Mutants of a minibinder against a mycobacterial carrier domain-containing protein

The target was a carrier domain-containing protein from an unclassified Mycobacterium.

Target sequence: MTVSAQDSEILEIITQEIIDFVKKEADEAAPTAESNLADIGLDSLKFMSIVFKIEAHYDIELQEEDADDLSTVGDLANLVVGRMGELP

Starting binder sequence: HGESEAERRERRRIRQGMITLVKFLKAKAWELMRAVGFSEGEVRRTLRRLHREMQAAAAKVEVKDDLHRLEVDKAIYAEKLAGLRRALAPLA

Computed backbone of the complex, before any changes:
Amino acid sequence: MTVSAQDSEILEIITQEIIDFVKKEADEAAPTAESNLADIGLDSLKFMSIVFKIEAHYDIELQEEDADDLSTVGDLANLVVGRMGELP
Amino acid sequence: HGESEAERRERRRIRQGMITLVKFLKAKAWELMRAVGFSEGEVRRTLRRLHREMQAAAAKVEVKDDLHRLEVDKAIYAEKLAGLRRALAPLA
């Protein structure tokens, strides 16, 4: 059983989707998973828009604990994957 | 763009404050509304409405720099939280 490979493929797909959400709000034309959220022209309202779109798209709730160490787009994608694994 | 490293670190700190502000608003709205019995769906709808209102209010304010943007956003967030508390007070 190659659970790691399936998780990696799912993470890759979600990461690209998150990049696309961020791209619609960011000043930078080509954010990547390594892009720091504080560096790409997001203000609080733009970031909130991204969070709400993610929550609606994946039918999840991102909570305050989930964002404690959030720095990159990839961190956000990891958070989303983690929350999806906790679905009832 | 011609920023010193010290200026870049300060900009990053200010923008991280913007992200923290979002976390605070979500947590407070959830706390306040769930305490009086609103469903999770109702909290989500309220947060989306407040977000649209805050975007509209912020669009009317021309800002000079990131610090000014953060201060404007804080003021708008505070106003919306105060309004939410007033709207919820009769239900508590």

All structures and outcomes here are model predictions, untested by experiment.

The first mutant combined R15M and F24S. Binder R15 had rested on target A38 and G41 and hydrogen-bonded to the L42 backbone, while F24 had no stable contact. The pair was computed to be strongly favorable and became the running best. M15 lay against target L37, A38, L42 and F47, and S24 stayed clear. Methionine probably suited this nonpolar patch better than charged arginine, though the mutations were not separated.

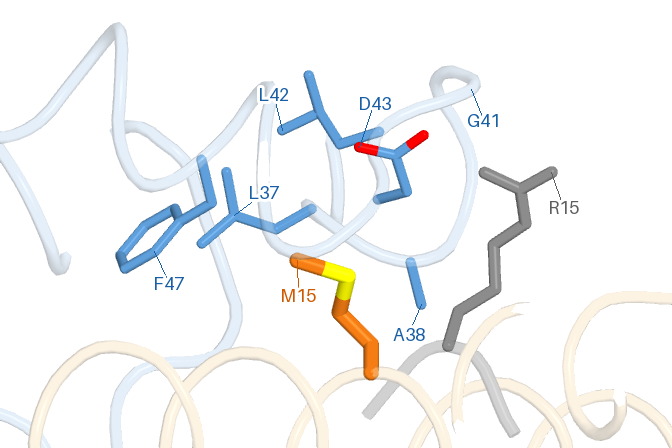
R15M near target L37, A38, L42 and F47, with the old side chain gray, the new one orange and target residues blue. Only one of the repeated predictions is pictured each time, with dashes for its possible hydrogen bonds; some don't hold up in repeat predictions, and the text doesn't count them.

Q16K, W30R and Y77F came next. These binder residues had hydrogen-bonded to the target's L70 backbone, E61 and S44, respectively. The set was expected to hurt greatly and was dropped. In a shifted pose, K16 paired with target D68, R30 had no lasting partner, and F77 retained only target M48. Lost hydrogen bonds may have contributed, but no single mutation could be blamed.

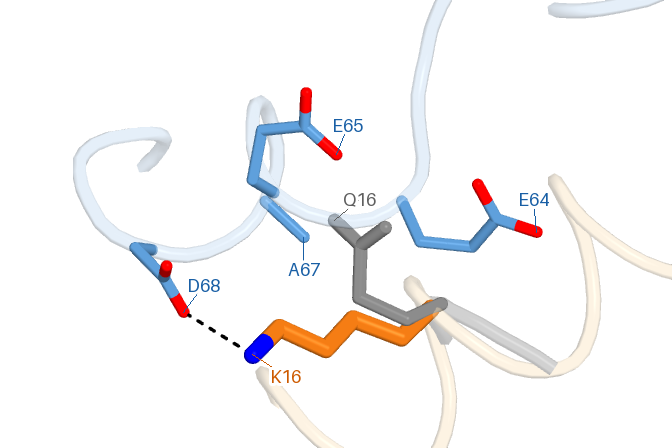
Q16K near target E64, A67 and D68, with the old binder overlaid on the new pose.

D73H replaced an aspartate that hydrogen-bonded to target S44 beside the like-charged D43. It was computed to be highly unfavorable. The binder shifted, and H73 met target L45 and M48. The hydrogen bond apparently mattered more for positioning than the repulsion cost.

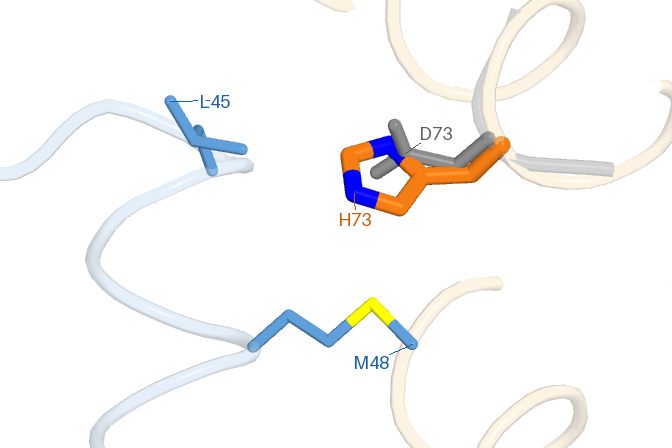
D73H near target L45 and M48, with the old binder overlaid on the new pose.

K26L removed a lysine that lay along target V51 and F52 and formed salt bridges with E55 and E61. This was expected to hurt badly. L26 reached only target F52, suggesting that the site needed both lysine's long aliphatic stem and its charged tip.

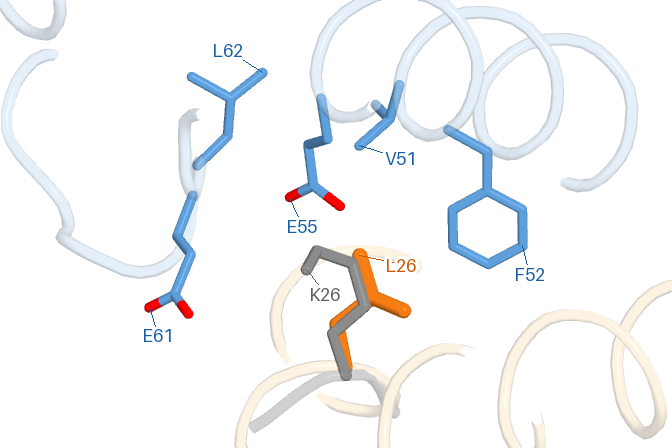
K26L with target V51, F52, E55 and E61.

M18F, L25F and A27R were made together. Binder M18 had contacted target D43 and S44, while L25 and A27 had only grazed target M48 and E64, respectively. Computed to be favorable, this mutant became the running best. F18 added target L42, R27 formed a salt bridge with target E64, and F25 remained marginal. Either the added packing or the charge pair could have outweighed the polar contacts lost elsewhere.

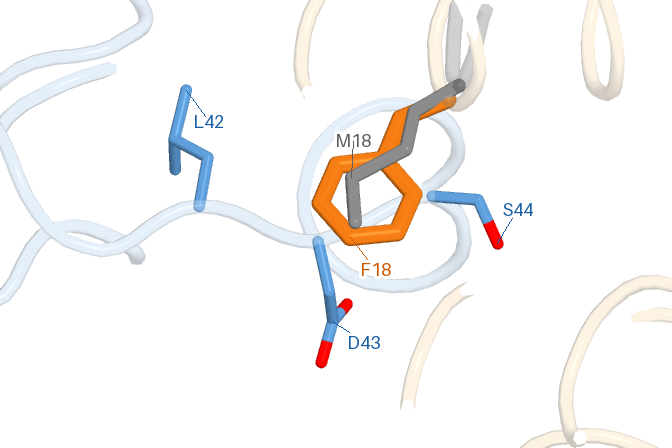
M18F beside target L42, D43 and S44.

R27Q altered the arginine paired with target E64. The effect was computed to be about neutral, and R27 stayed. Q27 still touched E64 and hydrogen-bonded to it, so a charge seemed unnecessary here.

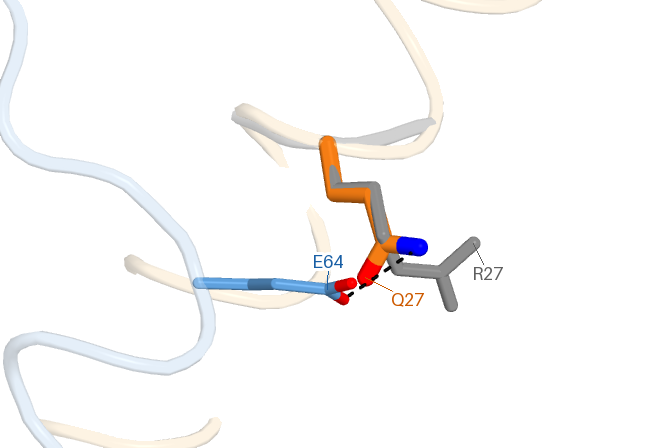
R27Q next to target E64.

M15S shortened the side chain lying among target L37, A38, L42 and F47. The mutation was computed to be very unfavorable. S15 held only target A38, supporting the idea that this patch needed a sizable nonpolar group.

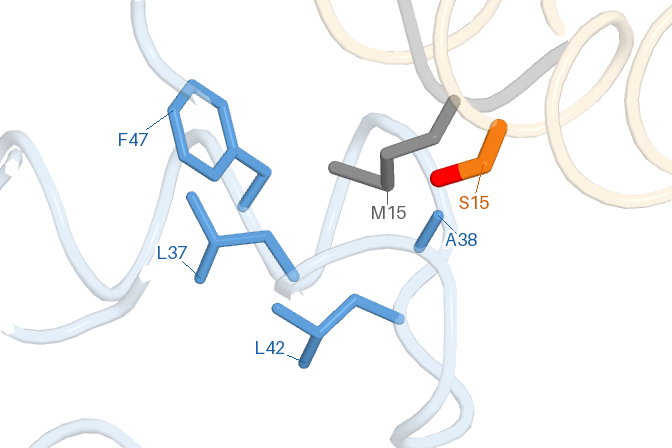
M15S with target L37, A38, L42 and F47.

Another mutant joined F18H, V43I and Y77F. Binder F18 had covered target L42, D43 and S44, and V43 had no regular partner. Binder Y77 had touched target S44, L45 and M48, hydrogen-bonding to S44. The combination was expected neither to help nor to hurt and was not kept. F77 preserved the packing, I43 stayed off the target, and H18 hydrogen-bonded to target S44, perhaps compensating for the missing tyrosine hydroxyl.

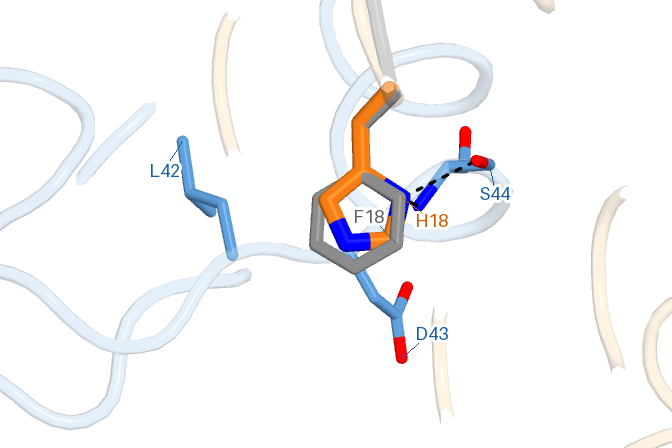
F18H beside target L42, D43 and S44.

H51F exchanged a histidine that touched target M48, S49 and F52 and hydrogen-bonded to S49 and the L45 backbone. Little change was computed, so H51 remained. F51 packed against all four residues, and its nonpolar surface may have offset the lost hydrogen bonds.

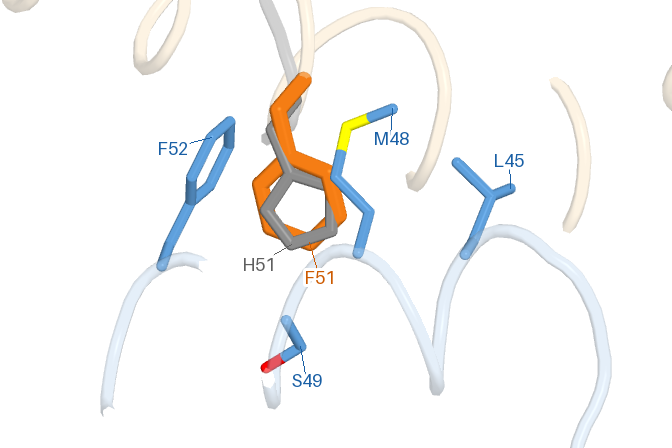
H51F among target L45, M48, S49 and F52.

R12A trimmed an arginine resting on target N36 and A38. It was expected to make little difference and was not retained. A12 merely brushed target A38, implying that the arginine's contacts contributed little.

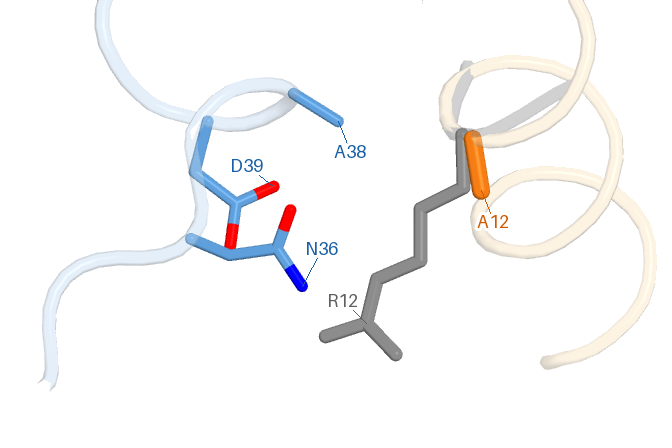
R12A near target N36, A38 and D39.

V22K, M54I and R69Y followed. Binder V22 had sat against target S44, F47 and M48, M54 against target L45 and M48, and R69 against target D43. The trio was computed to be severely unfavorable. The binder could not be placed reliably, so its new contacts were unknown. Burying a lysine charge in a largely nonpolar site was one plausible cause.

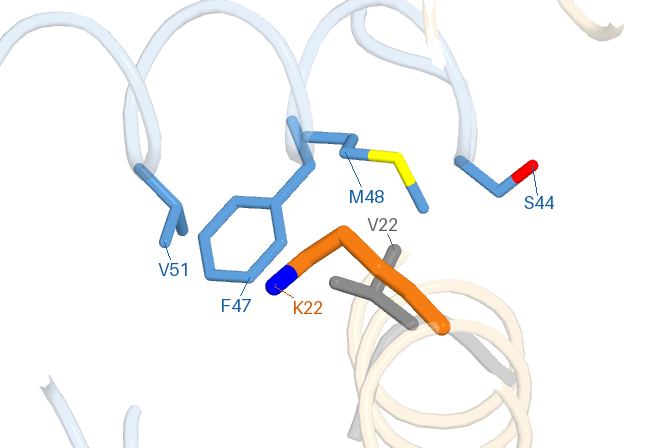
V22K overlaid on the earlier pose, near target S44, F47, M48 and V51.

R11K was paired with D73S. Binder R11 had hydrogen-bonded to the target's A38 backbone and formed a salt bridge with D39, while binder D73 had bonded to target S44. Together they were expected to hurt substantially. No dependable pose emerged to explain this, although the D73H result made loss of the aspartate a suspect.

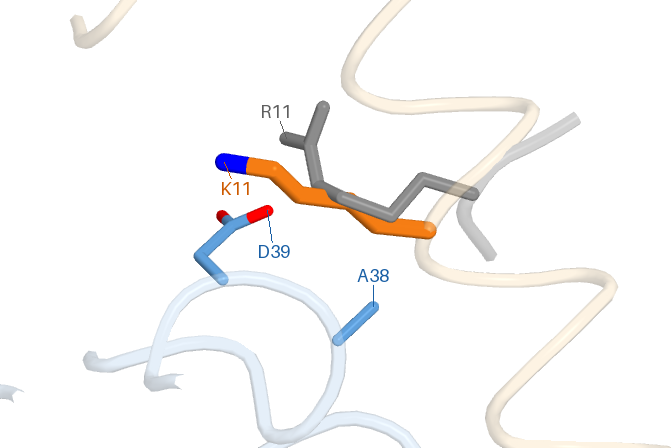
R11K overlaid on the earlier pose, near target A38 and D39.

H51A removed the ring that contacted target M48, S49, F52 and the L45 backbone. This was computed to be unfavorable. A51 still touched target M48 and F52 but made no hydrogen bonds. Since phenylalanine had been tolerated, the loss of bulk was the likelier problem.

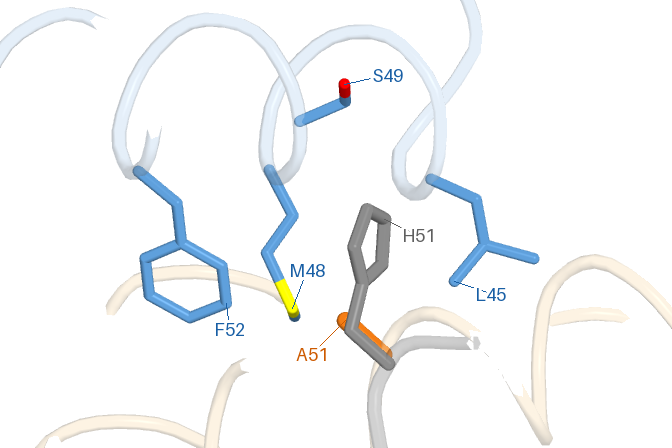
H51A among target L45, M48, S49 and F52.

F18W enlarged the ring lying over target L42, D43 and S44. The mutation was expected to hurt. W18 additionally reached target L37, but binder M15 lost target L42, and binder R11 and R12 no longer packed against target A38. The larger ring may have crowded its neighbors off their partners.

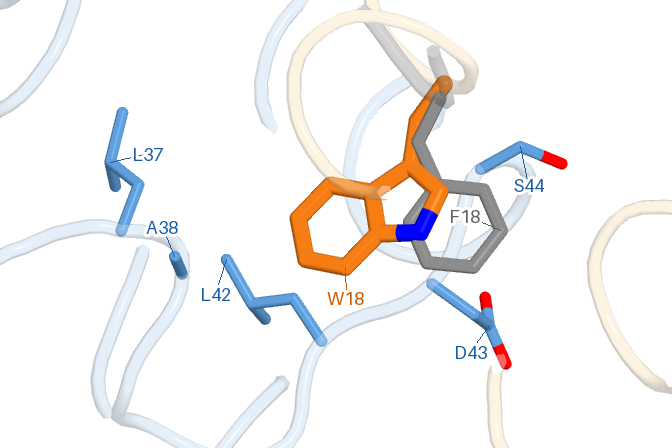
F18W with target L37, A38, L42, D43 and S44.

R12M, K26Y and H51F were then combined. Binder R12 had touched target N36 and A38, K26 target V51, F52 and E55, and H51 target L45, M48, S49 and F52. The result was computed to be strongly unfavorable. M12 kept target A38, F51 packed as before, and Y26 lost target V51 and traded the E55 salt bridge for a hydrogen bond. With H51F and R12A each neutral alone, losing the lysine seemed the likeliest cause.

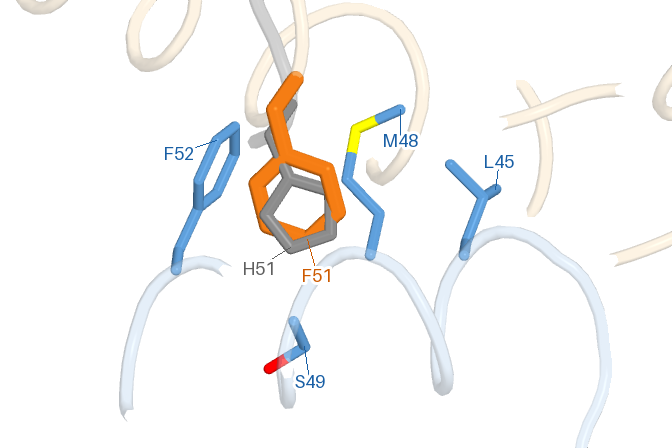
H51F beside target L45, M48, S49 and F52.

R12M was also tried with W30Y, changing residues that had rested on target N36 and A38 and on target E61, respectively. The pair was computed to be roughly neutral, leaving the running best in place. Both new side chains only skimmed those partners, and binder R44 lost its salt bridge to target E61. These contacts appeared dispensable.

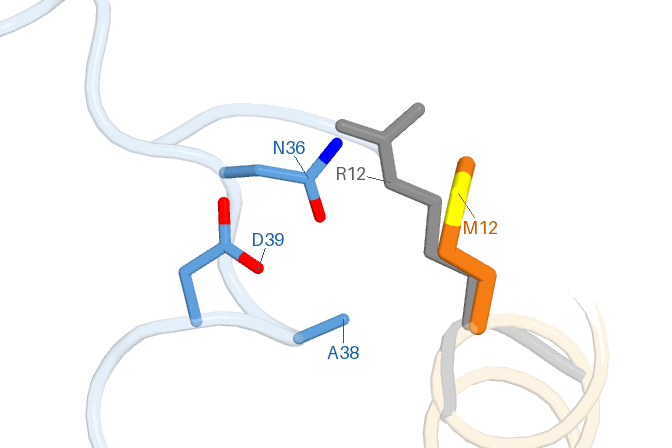
R12M near target N36, A38 and D39.

K23L replaced a lysine that touched target E64 and A67, hydrogen-bonded to the E64 backbone and formed a salt bridge with D68. It was expected to help, and this mutant became the running best. L23 settled against target Q63 and A67, binder I19 gained target A67, and binder S24 hydrogen-bonded to target E64. Closer packing may have been worth more than a charge pair competing with water.

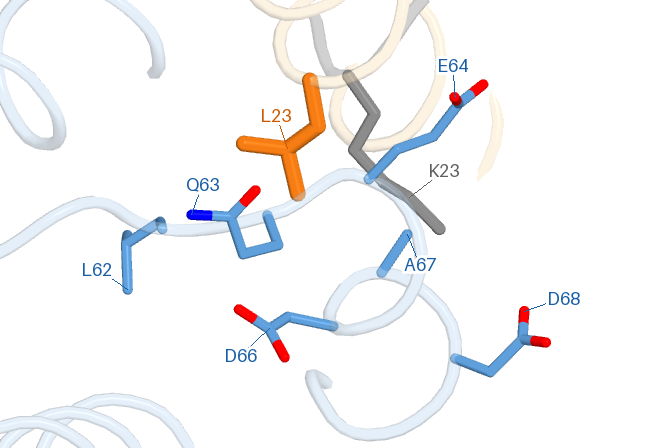
K23L with target Q63, E64, A67 and D68.

M15L and V22G were made together. Binder M15 had contacted target L37, A38, L42 and F47, and V22 target S44, F47 and M48. The pair was computed to be unfavorable and was discarded. L15 kept only target L37 and A38, while G22 offered just a backbone hydrogen bond to target S44. Both positions lost target F47, a plausible cause, and glycine may also have loosened the helix.

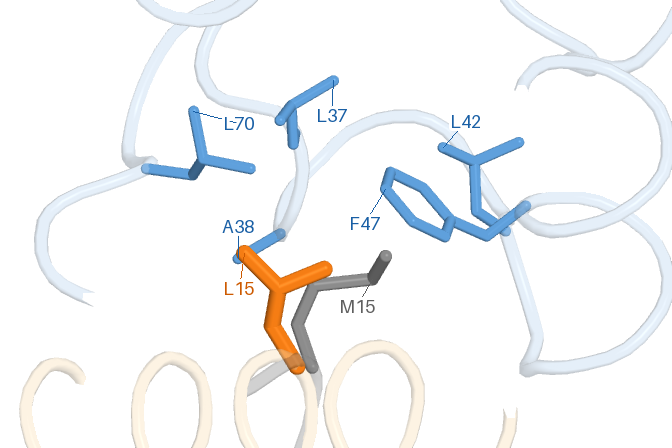
M15L near target L37, A38, L42 and F47.

The best design overall was the K23L mutant, which also carried R15M, F24S, M18F, L25F and A27R. It was computed to be far more favorable than the start, with a confidently predicted interface.

Final binder sequence: HGESEAERRERRRIMQGFITLVLSFKRKAWELMRAVGFSEGEVRRTLRRLHREMQAAAAKVEVKDDLHRLEVDKAIYAEKLAGLRRALAPLA

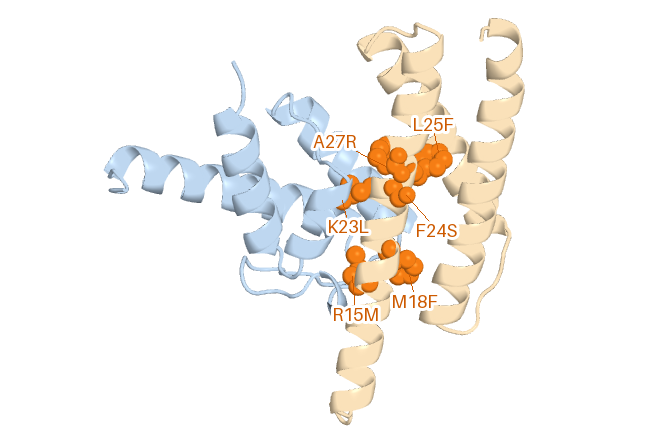
The final complex, with the target pale blue, the binder pale orange and side chains that differ from the start as orange spheres.

The predictions favored a binder whose first helix covered the target's nonpolar surface around L37, L42, F47 and M48. That meant a long hydrophobic side chain at binder position 15, a moderately sized ring at 18, valine at 22, and leucine at 23 against target A67. From the other helices, rings at 51 and 77 covered the region around target L45 and M48. The polar residues best supported were binder K26, reaching target E55 and E61, and binder D73, hydrogen-bonded to target S44. Binder positions 12 and 27 tolerated change, and 30 accepted tyrosine.

The predictions argued against shrinking binder positions 15 or 51, placing tryptophan at 18, and replacing K26 or D73. Lysine and glycine at 22 also looked best avoided, though both were tried only alongside other mutations.